Researcher: The target is a TRAM domain-containing protein from Halobacteriales.

Target sequence: MTTEDTIEGKVVKIISSKEIVINKGEDDGIEEDMEFIVFEIGDVIEDPDTGEALGNVEHVKARVKPKHIQNEITIMRSAEITTKKTGIYGITNAGETKKVTKSIADRPEDEVDDKVKEGDLVRQKL

Starting minibinder: SMTPEERIEYEAKMVVEQFKESDDPEDLKFYIEMSANEIFKQLKKGFPDATAEDVRAYLEEAFLKFTDDKELAGKAADAAVAKIEKLKANQ

Backbone model:
């Protein structure tokens, strides 16, 4: 009962390669300065000696932060930066840096699907 | 938490920011419609008898708090009201 500081939710919609919607909002404590991870539960981790189930692999797919907070949902944007925000490019206006965000939803080309999909889990990053 | 008026004002701010960030009409439409859906919920709580004309005027003024671009405010108000009217007609 005393762990209410950690917000957990799910991806309910993919808007674009950079933006998703989660089913948590201001009513759940979401604030603009928070960060979240998007992840999927994978295989059980077992002790190789005893066979005891120790937990599950968590496949982290993205780091995201709130862009638009409504009461019950939040639009999240990728928190990963593929280019320097205040650096050589990405600046398009005097006195304002252009946001440069990493794609978090795309078709995977290799082994593990690292792209965010509907139903993926979301957890507040401390 | 926010009053209906405060939440509508916050949604208006977000719509204005989307107009400044996005050139893609489909993305912009999605964001405006998402905000309009929330605005409709708040209007039912605070202004249940408002006409479409009253709502448009109210929203346009709310948008003008966050931009001096009157054309943008008008376009945003038209789009938001169009969605709200569709939500009302959900029969």
């Amino acid at each position: 009962m005393t762990t209410e500081d950690t917000i957990e939710g799910k991806v309910v919609k993919i808007i674009s390669s950079k933006e998703i919607v989660i089913n948590k909002g201001e009513d759940d404590g979401i604030e603009e300065d928070m960060e979240f991870i998007v992840f999927e539960i994978g295989d059980v981790i077992e002790d190789p000696d005893t066979g005891e189930a120790l937990g599950n692999v968590e496949h982290v797919k993205a780091r995201v932060k709130p862009k638009h907070i409504q009461n019950e949902i939040t639009i999240m944007r990728s928190a990963e930066i593929t280019t320097k925000k205040t650096g050589i490019y990405g600046i398009t206006n005097a006195g304002e840096t252009k946001k440069v965000t990493k794609s978090i939803a795309d078709r995977p080309e290799d082994e593990v699907d690292d792209k965010v999909k509907e139903g993926d889990l979301v957890r507040q990053k401390l | 938490s926010m009053t209906p008026e405060e939440r509508i004002e916050y949604e208006a701010k977000m719509v204005v920011e989307q107009f400044k960030e996005s050139d893609d009409p489909e993305d912009l439409k999605f964001y405006i419609e998402m905000s309009a859906n929330e605005i409709f919920k708040q209007l039912k709580k605070g202004f249940p008898d408002a006409t479409a004309e009253d709502v448009r005027a109210y929203l346009e003024e709310a948008f003008l708090k966050f931009t001096d671009d009157k054309e943008l405010a008008g376009k945003a108000a038209d789009a938001a009201v169009a969605k709200i009217e569709k939500l009302k007609a959900n029969q």

Modeller: All the structures here are predictions, and every binding outcome is computed from them rather than measured.

Researcher: What does p.Glu21Tyr + p.Tyr31Met do to the binder?

Modeller: It is predicted to impair binding. In the starting design, Glu21 in helix 1 forms salt bridges with target Lys67 and Arg77, while Tyr31 in helix 2 rests against target Ile15 and Ile75 and hydrogen-bonds to Glu19. The mutations remove the charge and the hydroxyl behind those polar contacts, but the variant has no reliable placement, so either could be responsible.

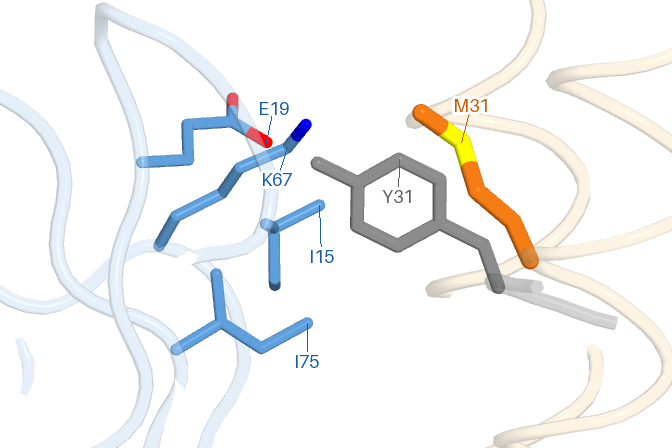
The p.Tyr31Met variant is overlaid on the earlier pose near target Ile15, Glu19, Lys67 and Ile75, with old side chains gray, new ones orange and target residues blue. Each close-up shows one of several predicted models, with close polar atoms joined by dashes; the text counts only contacts that most of the models share.

Researcher: And p.Met14Leu + p.Glu38Ser?

Modeller: Computed binding goes down. Met14 in helix 1 lies against target His68, and Glu38 in helix 2 lies along target Gln70 and hydrogen-bonds to Asn71. Both replacements are shorter and may not reach, though the pose is too uncertain to tell.

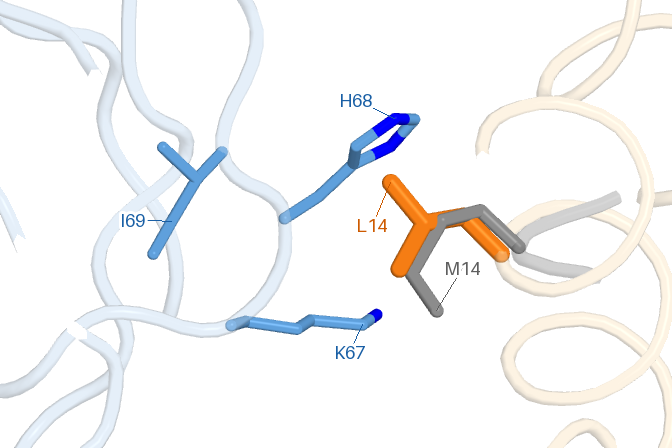
Here p.Met14Leu is superimposed on the earlier pose, beside target Lys67, His68 and Ile69.

Researcher: How does p.Tyr10Gln + p.Tyr31Val fare?

Modeller: It is inferior by the score. Tyr10 in helix 1 leans on target His68 and hydrogen-bonds to the Ile69 backbone. Removing its ring along with that of Tyr31 plausibly strips contact surface from both helices, but no dependable pose emerges.

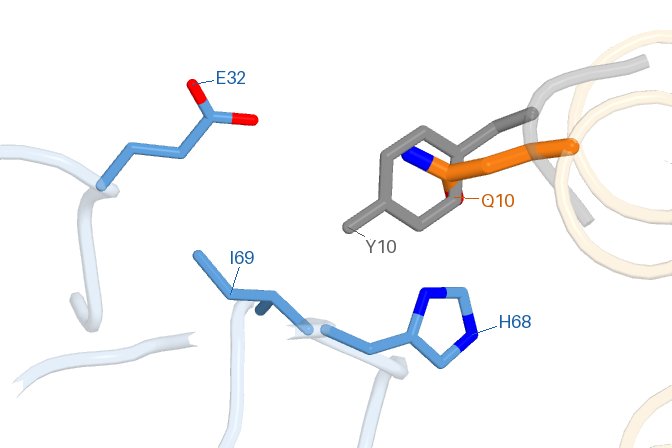
The p.Tyr10Gln site is shown with target Glu32, His68 and Ile69.

Researcher: What about p.Met2Ile + p.Glu21Met?

Modeller: The pair is predicted to be deleterious. Met2, in the binder's opening loop, has no lasting target contact. That casts suspicion on position 21, where neutral methionine cannot pair with target Lys67 and Arg77, although the variant's placement is uncertain.

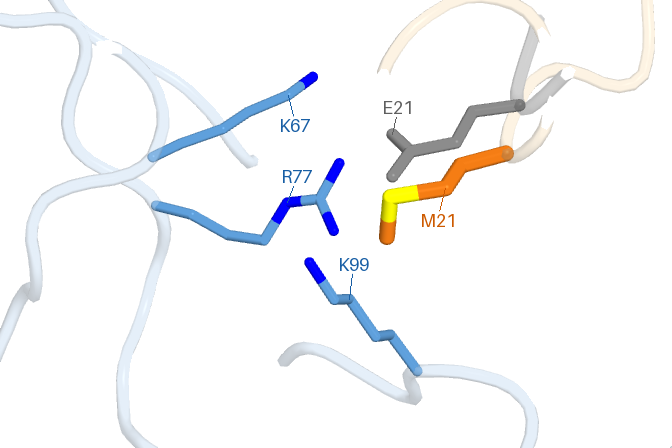
An overlay on the earlier pose shows p.Glu21Met with target Lys67, Arg77 and Lys99.

Researcher: Suppose we take p.Glu21Lys + p.Gln42His.

Modeller: That is predicted to diminish binding. Gln42 in helix 2 only grazes target Asn71, whereas lysine at binder position 21 would face the positive Lys67 and Arg77. Repulsion is plausible, but there is no trustworthy pose to confirm it.

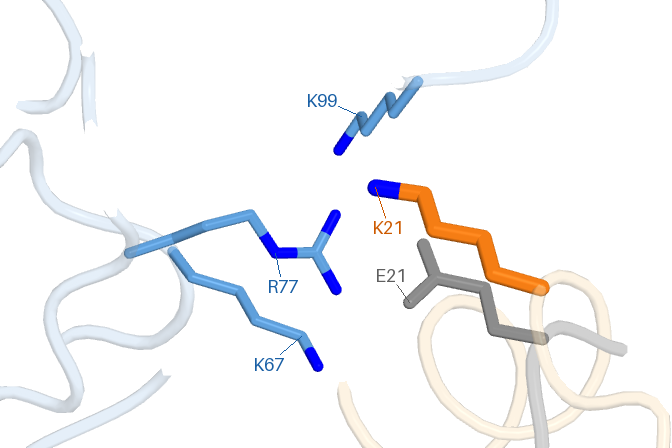
Laid over the earlier pose, p.Glu21Lys appears with target Lys67, Arg77 and Lys99.

Researcher: What happens with p.Glu11Asp + p.Met14Phe?

Modeller: Computed binding goes up, and this variant becomes the current lead. In helix 1, Asp11 keeps the hydrogen bonds to target His68 and Gln70 but loses glutamate's packing against Gln70. Phe14 touches target His68, as methionine did, and also reaches Ile75. The ring may fill that patch better, though the mutations come together. Binder Glu21 loses its salt bridges, so they appear dispensable in this design.

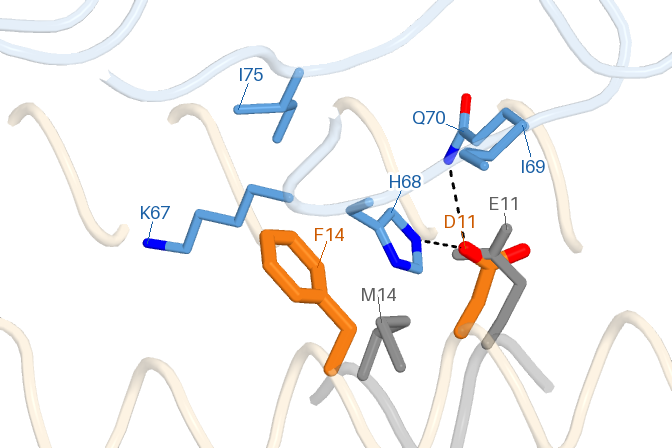
The mutations p.Glu11Asp + p.Met14Phe are shown with target Lys67, His68, Ile69, Gln70 and Ile75.

Researcher: From there, what does p.Asp11Glu + p.Gln18Trp give?

Modeller: It is predicted to be strongly deleterious. Glutamate restores a residue that already bonded to target His68 and Gln70 in the starting design. Gln18 in helix 1 just brushes target Lys67, and bulky tryptophan may not fit there. With the pose unresolved, that remains a guess.

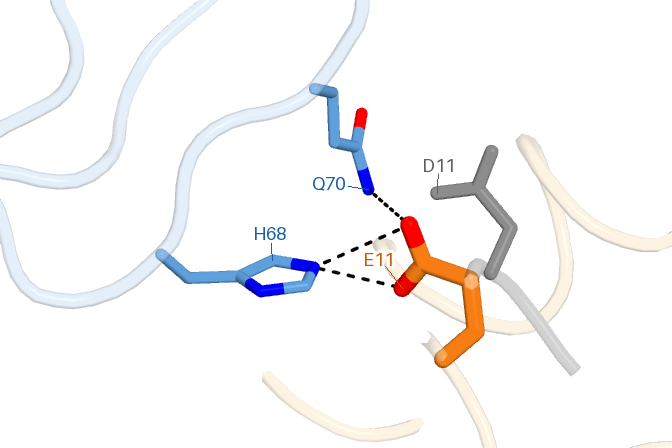
The p.Asp11Glu site appears beside target His68 and Gln70.

Researcher: And p.Gln18Trp + p.Phe30Trp?

Modeller: Computed binding drops sharply, again without a credible pose. Phe30 in helix 2 sits on target Lys13, Ile15 and Val21, a largely nonpolar patch that a larger ring could overfill. Trp18 is common to this variant and the previous one, which makes it suspect without clearing Trp30.

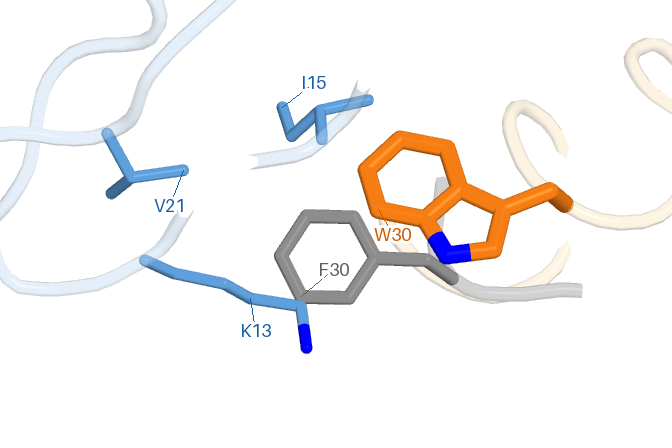
Target Lys13, Ile15 and Val21 are drawn around p.Phe30Trp.

Researcher: How about p.Phe14Leu + p.Tyr31Arg?

Modeller: It is far inferior by the score. Binder Phe14 and Tyr31 both touch target Ile75, and this removes both rings. Arginine could in principle pair with target Glu19, but would bring charge next to Ile15 and Ile75. The prediction cannot place the variant with confidence.

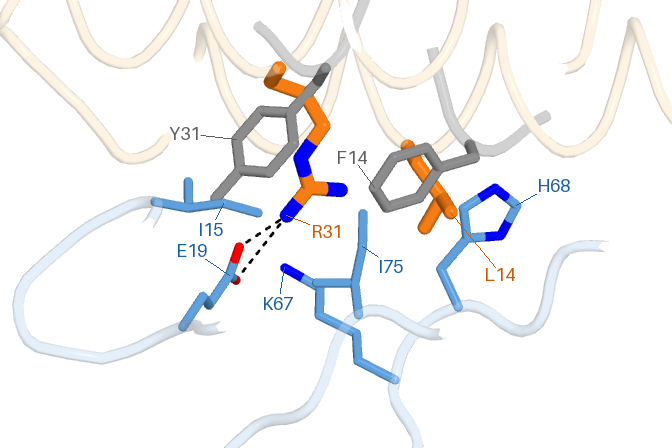
The mutations p.Phe14Leu + p.Tyr31Arg appear with target Ile15, Glu19, Lys67, His68 and Ile75.

Researcher: What comes of p.Asp11Phe + p.Phe14Met?

Modeller: It is predicted to impair binding severely. Phenylalanine at binder position 11 cannot make the side-chain hydrogen bonds to target His68 and Gln70, and methionine at 14 did not reach target Ile75 earlier. Both may matter, though the binding geometry is unclear.

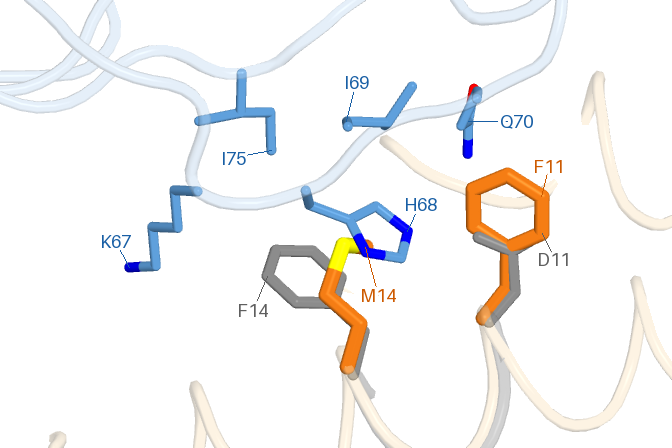
Set onto the earlier pose, p.Asp11Phe + p.Phe14Met is shown with target Lys67, His68, Ile69, Gln70 and Ile75.

Researcher: And p.Arg7Gln + p.Phe14Trp?

Modeller: Computed binding falls steeply. Arg7 in helix 1 forms a salt bridge with target Glu26 and hydrogen-bonds to Asn71 and the Ile69 backbone. Glutamine is shorter and uncharged, while tryptophan may crowd target His68 and Ile75. No firm pose is available to check either idea.

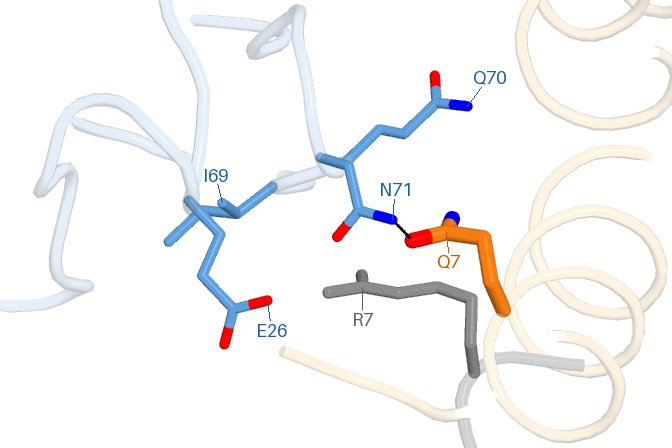
The p.Arg7Gln site is drawn with target Glu26, Ile69, Gln70 and Asn71.

Researcher: What does p.Arg7Tyr + p.Glu38Phe do?

Modeller: It is predicted to be neutral, so the current lead stays. Tyr7 hydrogen-bonds to target Glu26 and rests on Asn71, replacing arginine's polar network. Phe38 covers target Gln70 and Asn71 but gives up the hydrogen bond to the latter. Binder Asp11 gains packing against target His68, while Met34 in helix 2 loses its contacts with target Gln70. Gains and losses seem to cancel.

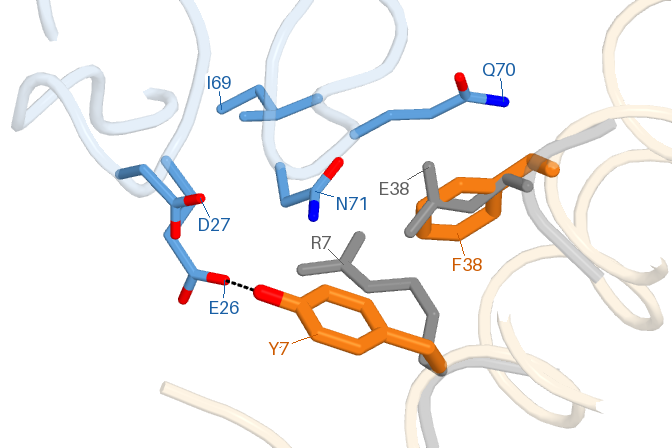
The mutations p.Arg7Tyr + p.Glu38Phe are shown with target Glu26, Asp27, Ile69, Gln70 and Asn71.

Researcher: How does p.Asp11Glu + p.Ser35Ala compare?

Modeller: It is predicted to boost binding greatly, and becomes the current lead. Glu11 retains the hydrogen bonds to target His68 and Gln70, and its extra methylene lets it nestle against both. Position 35 in helix 2 only skims target Gln70 before and after, but alanine may stabilize the helix. The credit cannot be divided, though the result further implicates Trp18 in the earlier variant carrying p.Asp11Glu.

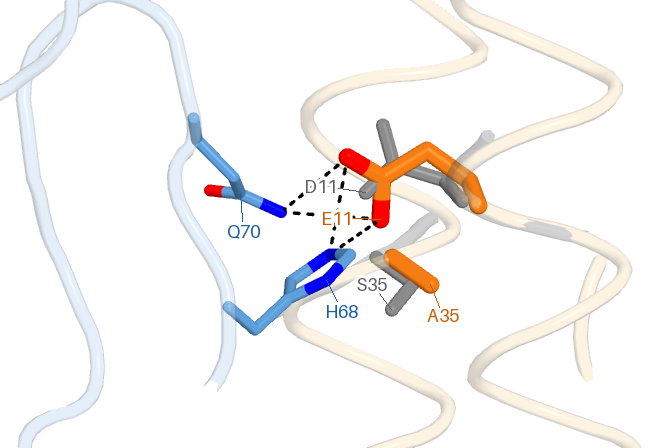
Target His68 and Gln70 are drawn with p.Asp11Glu + p.Ser35Ala.

Researcher: What about p.Ser22Thr + p.Asp27Leu?

Modeller: The pair is predicted to be beneficial, and both mutations carry into the current lead. Position 22, in a binder loop, makes no steady target contact either way. Asp27 in helix 2 hardly meets target Ile15 and Ser16, whereas leucine settles against Ile15. Trading a charge for a nonpolar side chain beside isoleucine is the likelier explanation. Binder Tyr31 also gains a hydrogen bond to target Lys67.

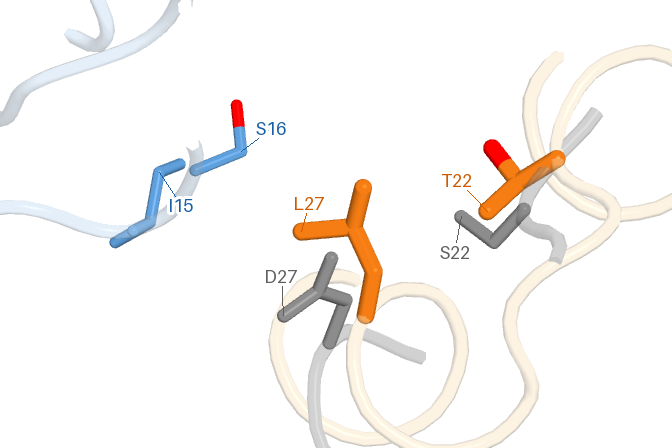
The mutations p.Ser22Thr + p.Asp27Leu are shown with target Ile15 and Ser16.

Researcher: And p.Ala35Phe + p.Lys41His?

Modeller: Computed binding goes down a long way. Lys41 in helix 2 forms a salt bridge with target Glu72, which the shorter, mostly neutral histidine loses. Phe35 still only skims target Gln70, so its bulk adds no apparent contact in return.

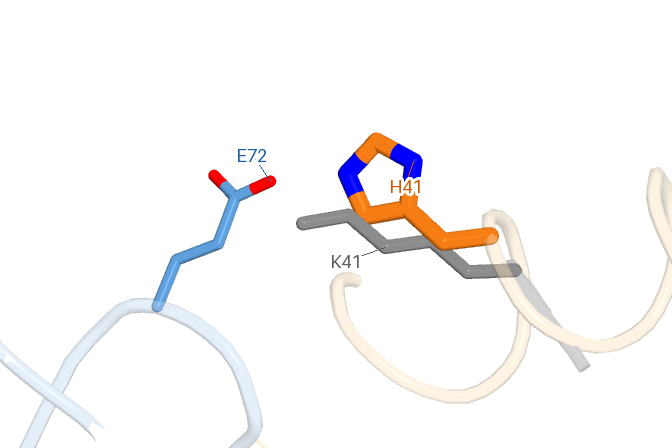
The p.Lys41His site appears with target Glu72.

Researcher: What is the outcome for p.Phe14Trp + p.Tyr31Phe?

Modeller: It is predicted to diminish binding substantially. Trp14 touches target His68 and Ile75, just as phenylalanine does. Phe31 lies against target Ile15 and Ile75 but lacks the hydroxyl that bonds to Glu19 and Lys67, and binder Phe30 loses touch with target Val21. The hydroxyl looks important, although tryptophan may share the blame.

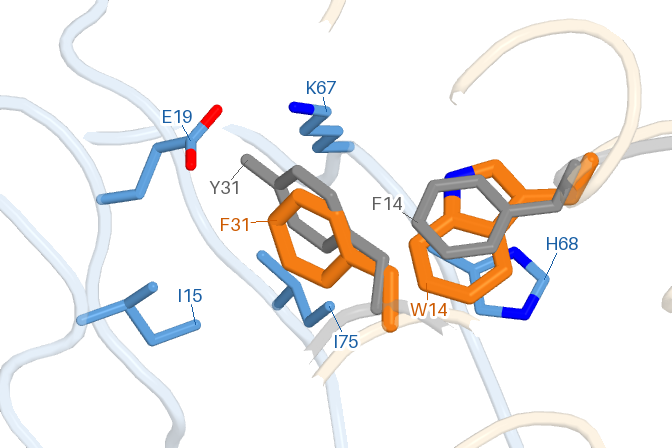
Target Ile15, Glu19, Lys67, His68 and Ile75 are drawn with p.Phe14Trp + p.Tyr31Phe.

Researcher: And p.Phe14Met + p.Leu27Lys?

Modeller: This variant is markedly inferior by the score. Met14 keeps target His68 but loses Ile75, and Lys27 only grazes target Ile15 and Ser16. Binder Glu11 no longer packs against target His68, though Met34 now does, and Tyr31 loses its bond to target Lys67. Binder Glu21 regains a salt bridge with that lysine but approaches the like-charged target Glu19. Reduced nonpolar contact probably contributes.

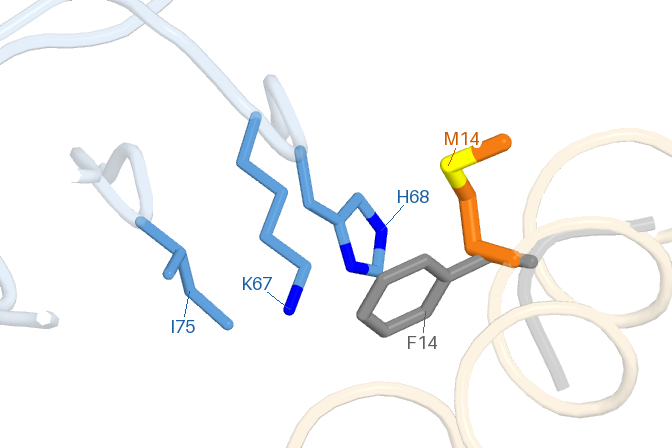
The p.Phe14Met site is shown with target Lys67, His68 and Ile75.

Researcher: How does p.Leu27Phe + p.Phe30Met fare?

Modeller: It is predicted to be highly deleterious. Phe27 rests on target Ser16 instead of Ile15, and Met30 keeps target Lys13 and Ile15 but misses Val21. Binder Met34 picks up Val21 while losing its packing against target Gln70 and Ile73. Similar hydrophobicity, it seems, does not make up for different shapes.

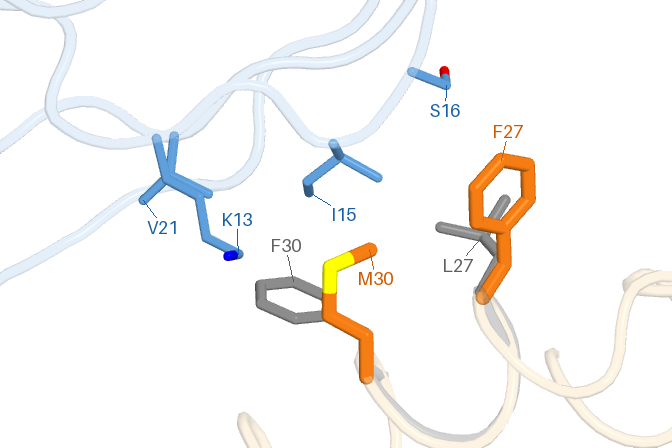
The mutations p.Leu27Phe + p.Phe30Met appear with target Lys13, Ile15, Ser16 and Val21.

Researcher: What about p.Glu11Ser + p.Leu27Phe?

Modeller: Computed binding declines heavily. Ser11 scarcely reaches target His68, giving up the hydrogen bonds and packing with it and Gln70. Phe27 now touches both target Ile15 and Ser16, and binder Glu38 gains contacts with target Asn71, but binder Tyr31 loses its bond to target Lys67. The short serine is a likely cause, though Phe27 is not cleared.

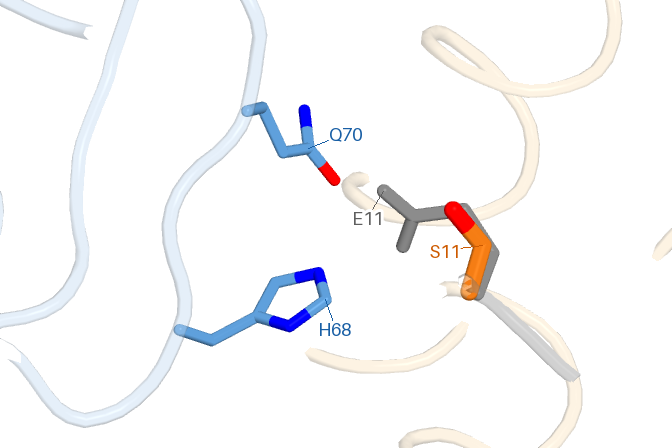
The p.Glu11Ser site is drawn beside target His68 and Gln70.

Researcher: Which design is best overall?

Modeller: The current lead, which differs from the start by p.Met14Phe + p.Ser22Thr + p.Asp27Leu + p.Ser35Ala, with Glu11 restored. It is far superior to the start by the score, and its interface is predicted with confidence.

Final sequence: SMTPEERIEYEAKFVVEQFKETDDPELLKFYIEMAANEIFKQLKKGFPDATAEDVRAYLEEAFLKFTDDKELAGKAADAAVAKIEKLKANQ

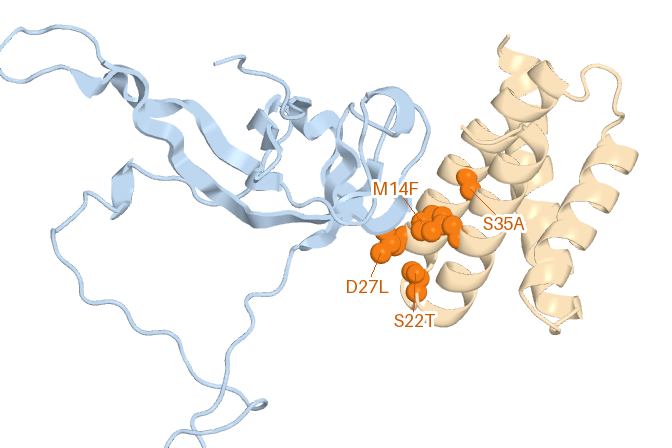
The whole final complex shows the target in pale blue and the binder in pale orange, with side chains that differ from the start as orange spheres.

Researcher: So what does this target want from a binder?

Modeller: The predictions favor two helices carrying fitted nonpolar side chains and far-reaching polar ones, though paired mutations make each preference an inference.

On helix 1, they favor Glu11 to bond with and lie against target His68 and Gln70, Phe14 to span target His68 and Ile75, and Tyr10 to contact target His68, Glu32 and the Ile69 backbone. Arg7 pairs with target Glu26, although tyrosine there is tolerated alongside Phe38.

On helix 2, they favor Leu27 and Phe30 over the patch around target Ile15, and Tyr31 with its hydroxyl bonding to target Glu19 and Lys67. Met34 covers target Gln70, Ile73 and Ile75, Ala35 stays small, Glu38 bonds to target Asn71, and Lys41 supplies a positive charge for target Glu72.

They weigh against tryptophan at binder positions 14, 18 and 30, serine or phenylalanine at 11, charge or an aromatic ring at 27, and giving up Tyr31 or Lys41.